Q: The target is a collagen-like protein from Susfortunavirus: MAKHDLGNVQGPAGPIGPMGPMGPAGPSGLTDINTDREGLLGSIVLGEKILIQWGYYAITQGDTWERININRPYKNGNYNVQISPYWREDYHDIYLGVIETDGFNVACVGQPKNGMGVYWFTIGEI

The starting antibody Fv, numbered sequentially along each chain, is: VH: EVQLLESGGGLVQPGGSLRLTCATSGFSVDKYYISWVRQAPGKGLEWVSSYLPSAGKSYYADSVKGRFTISRDNSKSTLSLHMNSLRAEDSALYFCAKMPINLQFDPEGISWGQGTLVTVSS VL: DIQMTQSPSTLSASVGDRVTITCRASQSIYSLLAWYQQKPGKAPKLLIYTASSLASGVPSRFSGSGSGTEFTLTISSLQPDDFATYYCQHSNFPYLTFGQGTKVEIK

Folding the sequences together gives this model.
């Protein structure tokens, strides 16, 4: 498992641009392929209806809810969120919080000493 | 089944000390934390402190930091709030409450005790 | 620290009135807001969680709205059982931040 040190990132991530480097939709129905930060962030649409998004969020404050802004909004807050913690020195529990159309919250228990974050993956309807 | 029972309230002089206890049962440590919330007569609700059993970590409001501490006794069913250097403004009904970490996922997980009265008389 | 400010502090109303209570956060709390009802001598009772979701067993005349910094609790037609004090609360694990409360009194 590779460890990433993305430093201290504050504020909501901006949306991935409307057009990715990929061309038109292929025969499989994969469209709107967008990536950023060398593939660390991205999204893809399946069959014009299902959106998959992923990214990484660096924890800036412990003992509070922080917002992960997703690249594109879902239809409502009923999308699936999967998170995987990454840490450099000390592990801290990460809790999943409120899930809204344009993002979701996470909370880190205690203040991490050196580099901790969350790899995240979402899937749901648009 | 969660049962919350506060005890240890009473009359104490300014500068004195008091220990409140919160008896709990049926408590899952993975998804919940325990909070102390107080209410002075005729006043609003004020958060005092929280204890997160899964991490063994305590949190305090600025108004009580350095004066109040939380401990677990030899039984995992009881949580204590140790109150030192008490002031008149600490007079209140003290509730303990079981709180879900994420209320969106478990709104039914909230439980409140009935409260125990602390009076600091000068 | 995030501050929660409720208004009004006291509200006089009659049975059947539409009642609106406002809560403001000093910075965005997204939808991490709950509303509680408290009657004298009783512990608080959850009414609304995540800004707008109705807790189990709470009458449908209660509703919540808002996100970010401004939130509203509405009682569409006040009933005798609704004369109580109402608190907004930022649901920020690990601590709880309450508004100062709104007392709803009979006119």
């Amino acid at each position: 498992m590779a460890k990433h040190d993305l430093g201290n990132v504050q504020g909501p991530a901006g949306p991935i641009g409307p057009m990715g480097p990929m061309g038109p939709a292929g025969p499989s129905g994969l469209t709107d392929i967008n990536t950023d930060r060398e593939g660390l962030l991205g999204s893809i649409v399946l069959g014009e209806k299902i959106l998959i998004q992923w990214g990484y969020y660096a924890i800036t404050q412990g003992d509070t809810w922080e917002r992960i802004n997703i690249n594109r909004p879902y239809k409502n807050g009923n999308y699936n969120v999967q998170i995987s913690p990454y840490w450099r020195e000390d592990y801290h529990d990460i809790y999943l919080g409120v899930i809204e159309t344009d993002g979701f919250n996470v909370a880190c228990v205690g203040q991490p000493k050196n580099g901790m974050g969350v790899y995240w993956f979402t899937i749901g309807e648009i | 089944e969660v049962q919350l029972l506060e005890s240890g309230g009473g009359l104490v002089q300014p500068g004195g000390s008091l220990r409140l206890t919160c008896a709990t049962s049926g408590f899952s440590v993975d998804k919940y934390y325990i909070s102390w919330v107080r209410q002075a007569p005729g006043k609003g609700l004020e958060w005092v402190s929280s204890y997160l059993p899964s991490a063994g970590k305590s949190y305090y409001a600025d108004s009580v930091k350095g004066r109040f501490t939380i401990s677990r006794d030899n039984s995992k069913s009881t949580l204590s709030l140790h109150m030192n250097s008490l002031r008149a403004e600490d007079s209140a009904l003290y509730f303990c409450a079981k709180m879900p970490i994420n209320l969106q996922f478990d709104p039914e997980g909230i439980s409140w005790g009935q409260g125990t009265l602390v009076t600091v008389s000068s | 620290d995030i501050q929660m400010t409720q208004s009004p502090s006291t509200l006089s109303a009659s049975v059947g009135d539409r009642v609106t209570i406002t809560c403001r956060a000093s910075q965005s709390i997204y939808s991490l807001l709950a509303w509680y009802q408290q009657k004298p001598g009783k512990a608080p009772k959850l009414l609304i969680y995540t800004a707008s979701s109705l807790a189990s067993g709470v009458p449908s005349r209660f509703s919540g709205s808002g996100s970010g910094t401004e939130f509203t609790l509405t009682i569409s037609s006040l009933q005798p059982d609704d004369f109580a004090t109402y608190y907004c609360q930022h649901s920020n694990f690990p601590y709880l931040t309450f508004g100062q409360g709104t007392k709803v009194e009979i006119k």

How does it sit?

A: Every structure and binding effect here is a model prediction, not an experimental finding. CDR-H3 lies along the target's Y95–I99 strand, CDR-L1 and CDR-L3 gather around its W65, and CDR-H2 reaches its D63, Y95 and V109.

Q: The first round is VL Y30W+T50M. Y30 rests on target R67 and N105, while T50 grazes V98. How does the variant stack up?

A: Ahead in predicted binding, so it becomes the parent sequence. W30 covers target W65, E66 and R67, and M50 meets V98. The larger side chains probably bury more surface, though neither is tested alone.

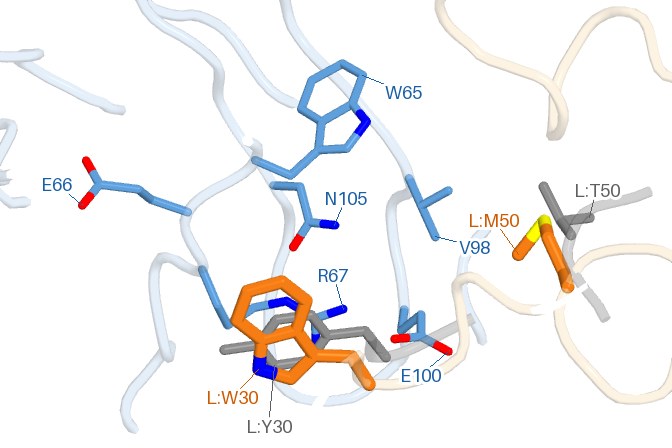
VL Y30W+T50M near target W65, R67 and V98, with old side chains gray, new ones orange and the target blue. Throughout, dashed lines are the polar contacts of just the one model drawn; the text counts only contacts that most of the models share.

Q: With VH A55E + VL N92D, should we expect improvement? A55 brushes target V109; N92 hydrogen-bonds to T64 and the W65 backbone.

A: No, expect a steep decline. No reliable pose emerges, so contacts cannot explain it.

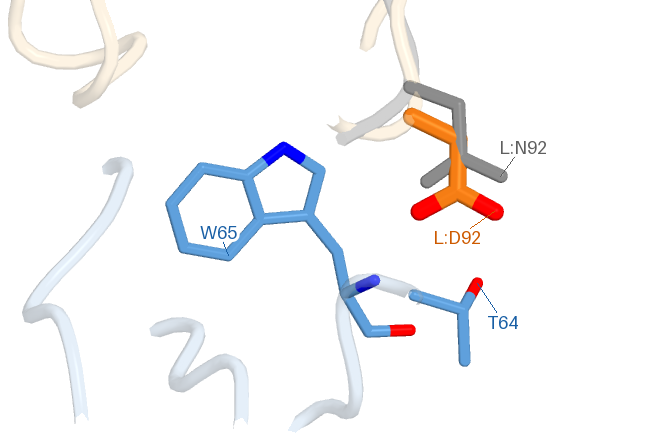
VL N92D overlaid on the earlier pose, beside target T64 and W65.

Q: Would VH Y33I+A55E be an upgrade? Y33 has no stable target contact, and A55 only skims V109.

A: No, a large predicted downgrade, with no trustworthy placement. Y33 might support the antibody's own loops, but that is conjecture.

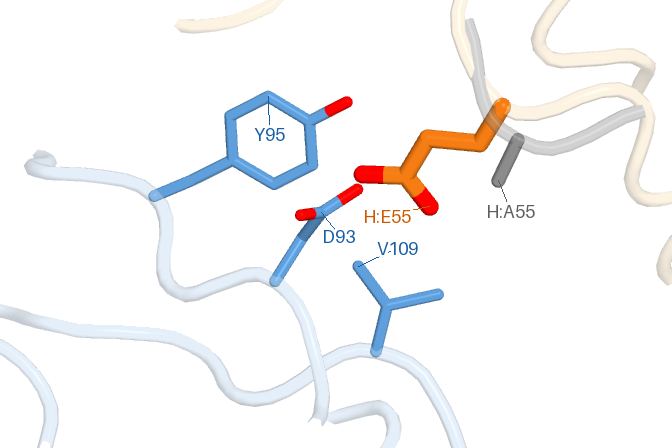
VH A55E on the earlier pose, near target D93, Y95 and V109.

Q: How does VH N102F + VL F93Y compare? N102 hydrogen-bonds to the target backbone at L96 and G97; F93 sits against W65, Y95, A107 and V109.

A: Far behind, as modelled. The pose is uncertain, but phenylalanine cannot make asparagine's side-chain hydrogen bonds, and tyrosine's hydroxyl may crowd a nonpolar patch.

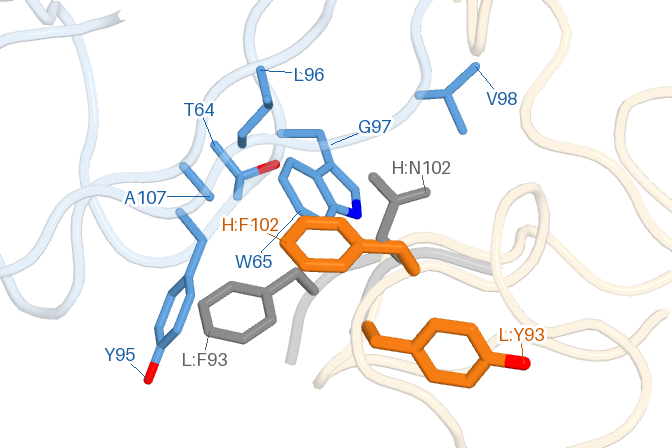
VH N102F + VL F93Y on the earlier pose, near target W65, L96 and G97.

Q: Should VH L52M+N102L + VL S31N+L32D help? L52 touches target V109, N102 holds the strand backbone, S31 bonds to E100, and L32 contacts W65 and V98.

A: No, expect much weaker binding, without a dependable pose. Losing N102's amide and putting charge against W65 and V98 are plausible costs.

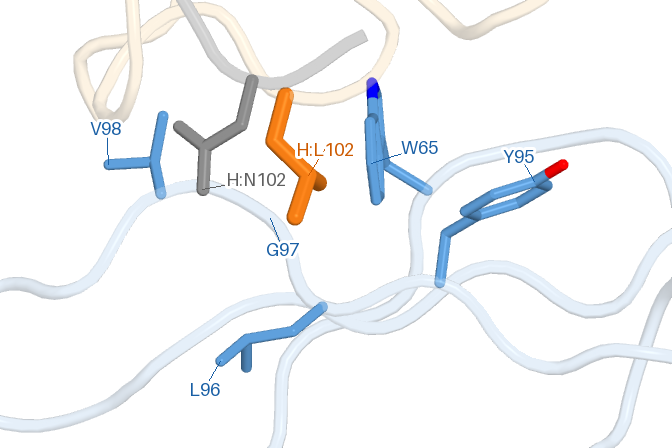
VH N102L on the earlier pose, beside target L96 and G97.

Q: Suppose we swap in VL W30E+M50F, changing the residues over target W65–R67 and V98. An upgrade?

A: No, a major computed downgrade, with placement unresolved. Glutamate might attract R67, but it gives up tryptophan's broad face, and phenylalanine may fit less readily than flexible methionine.

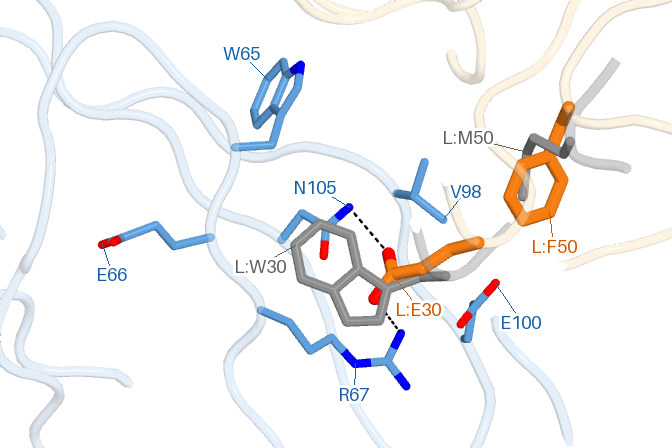
VL W30E+M50F with target W65, R67 and V98.

Q: Where does VH Y59N+I101T + VL L32K+F93G stand? Y59 hydrogen-bonds to target D63, and the others all touch W65.

A: Far behind in the predictions. No clear pose forms; stripping nonpolar side chains from around W65 is a likely cause.

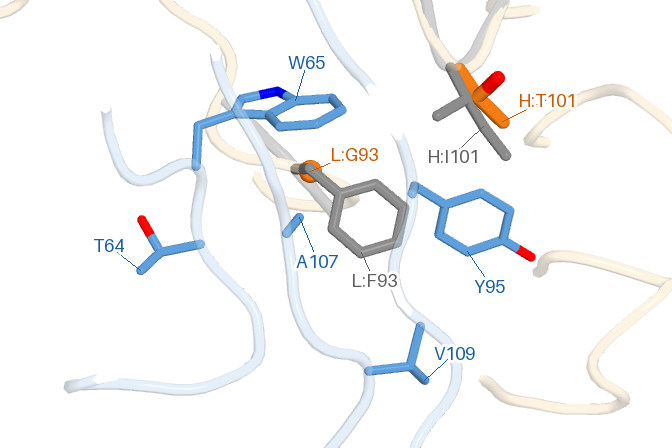
VL F93G + VH I101T on the earlier pose, near target W65 and Y95.

Q: Would VH L52F+Y59F + VL S31P+P94Y improve things? L52 meets target V109, Y59 and P94 contact D63, and S31 bonds to E100.

A: No, expect a sharp drop. The geometry is unsettled, but removing the hydroxyls that serve two target carboxylates could contribute.

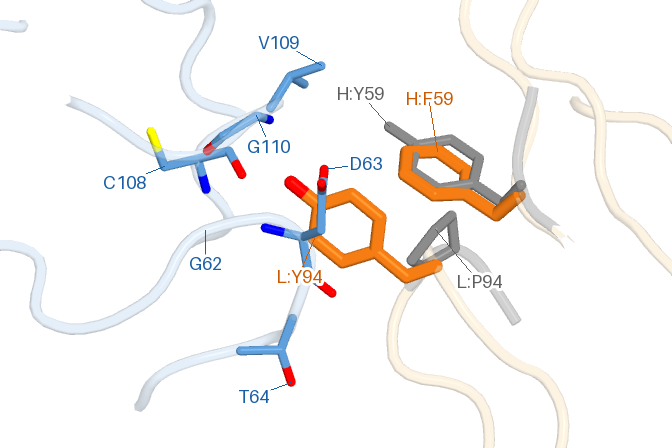
VL P94Y + VH Y59F on the earlier pose, near target D63 and V109.

Q: Is VL N92D+P94V an upgrade? N92 bonds to target T64 and the W65 backbone, and P94 leans on D63.

A: Yes, a predicted upgrade, and both mutations carry forward. D92 keeps those bonds and also packs against T64. V94 makes no lasting contact, but VL Y95 now reaches target D63. Since N92D also appeared in a losing pair, context seems to matter; removing proline may let the loop settle differently.

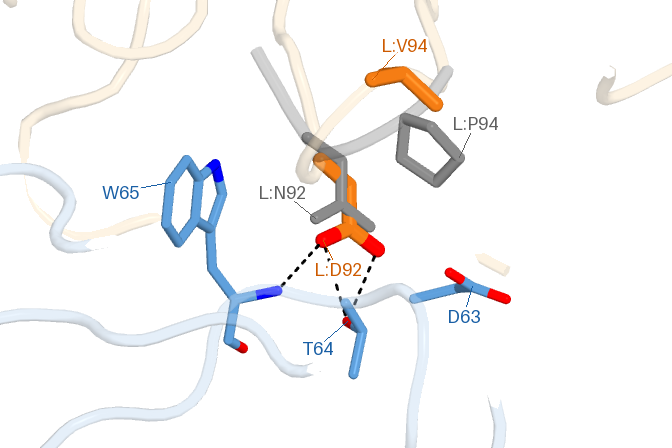
VL N92D+P94V beside target D63, T64 and W65.

Q: How does VL W30H+D92V fare against this parent sequence? W30 now spans target W65, R67 and N105, while D92 bonds to T64 and W65.

A: Far behind, by prediction. H30 keeps only R67, V92 touches T64 without either hydrogen bond, and VL L32 loses W65. The hold around that tryptophan apparently loosens.

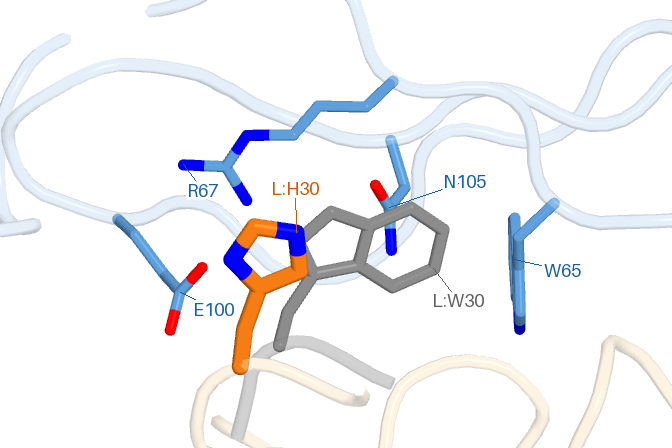
VL W30H with target W65, R67 and N105.

Q: Should we expect gains from VL F93K+Y95F? Both touch target D63, and F93 also covers the patch around W65 and A107.

A: No, expect a large decline. There is no convincing pose, though burying lysine in that patch is probably costly.

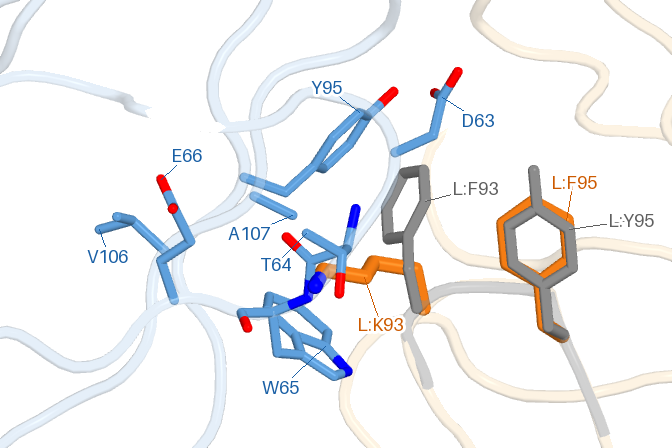
VL F93K+Y95F on the earlier pose, near target D63, W65 and A107.

Q: Suppose we take VH P53A+A55E+E108D + VL Y95K. P53 and E108 lack consistent contacts, A55 grazes target V109, and VL Y95 rests on D63. An upgrade?

A: Yes, as modelled, and it becomes the parent sequence. K95 hydrogen-bonds to the target's D63 backbone. E55 contacts target D93, Y95 and V109 and bonds to that tyrosine, while VH L52 leaves V109. A53 and D108 still lack steady contacts. The new bonds may outweigh repulsion from D93, but A55E appeared in two losing variants and cannot take the credit alone.

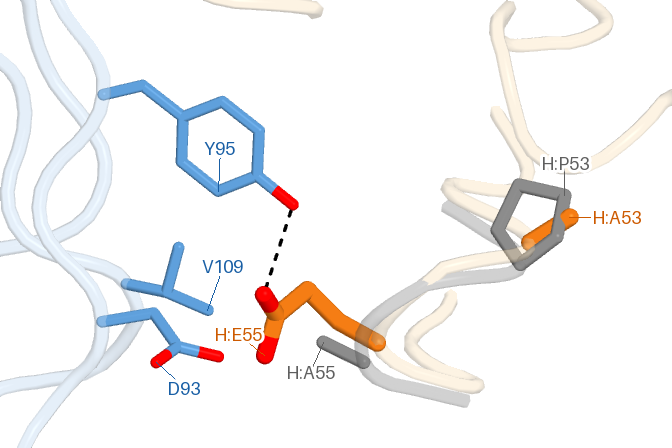
VH A55E+P53A with target D93, Y95 and V109.

Q: How does VH Y59P + VL W30I+S91T+K95R measure up? Y59 and K95 bond to target D63, W30 covers W65 and R67, and S91's backbone bonds to W65.

A: Far behind in computed binding, with no credible pose. Proline may distort its strand, and two aromatic contact residues disappear.

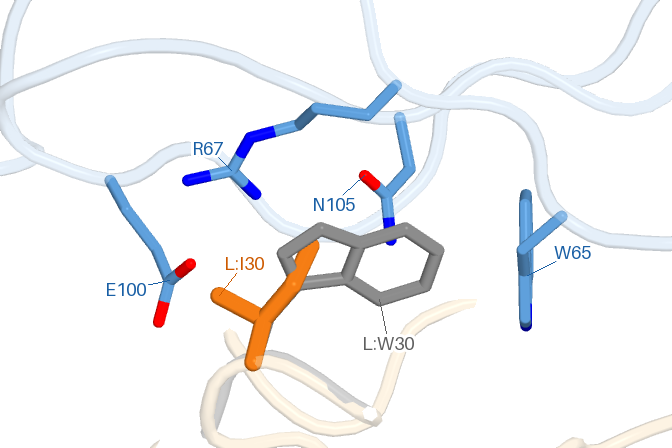
VL W30I on the earlier pose, near target W65 and R67.

Q: Would VH N102T + VL F93I bring improvement? N102 bonds to the target's G97 backbone; F93 contacts its D63–W65, Y95, A107 and V109.

A: No, expect a heavy loss. T102 hardly reaches the strand, I93 misses target Y95 and V109, and VL K95 loses its bond. Both replacements seem too short.

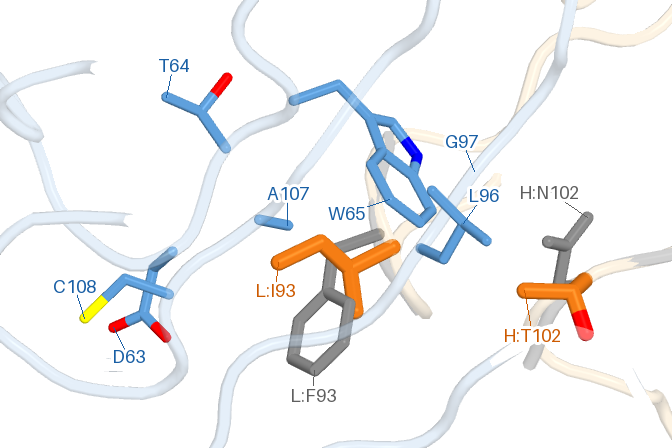
VL F93I + VH N102T near target W65 and G97, with the old binder laid onto the new pose.

Q: Which design comes out best?

A: The one carrying VH P53A+A55E+E108D and VL Y30W+T50M+N92D+P94V+Y95K: VH: EVQLLESGGGLVQPGGSLRLTCATSGFSVDKYYISWVRQAPGKGLEWVSSYLASEGKSYYADSVKGRFTISRDNSKSTLSLHMNSLRAEDSALYFCAKMPINLQFDPDGISWGQGTLVTVSS VL: DIQMTQSPSTLSASVGDRVTITCRASQSIWSLLAWYQQKPGKAPKLLIYMASSLASGVPSRFSGSGSGTEFTLTISSLQPDDFATYYCQHSDFVKLTFGQGTKVEIK

It is predicted to bind far better than the start, with a confidently modelled interface that includes a salt bridge from VH K57 to target D63.

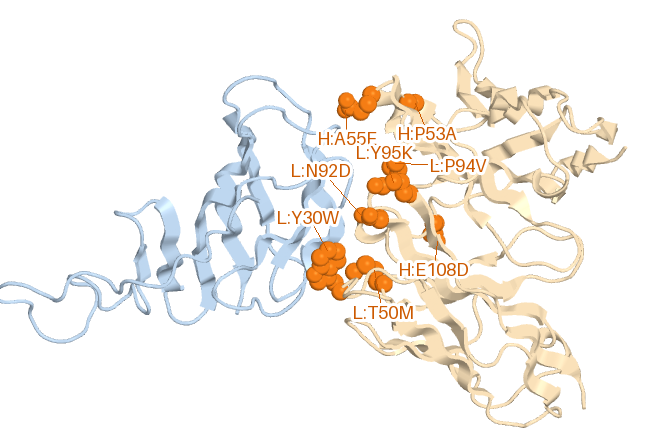
The final complex, with the target pale blue, the binder pale orange and changed side chains as orange spheres.

Q: What does this target want from a binder?

A: The predictions favor nonpolar cover around target W65, Y95 and V98: aromatic VL W30 and F93, backed by VL L32, VL M50 and VH I101. They also favor well-placed hydrogen bonds, from VH N102 and Q104 to the strand backbone, VL D92 to T64 and W65, VH Y59 and VL K95 to D63, VL S31 to E100, and VH S54 and E55 to target Y95.

They disfavor shrinking or charging the nonpolar cover and replacing VH N102's amide. Because mutations always came in groups, each single-position preference remains an inference.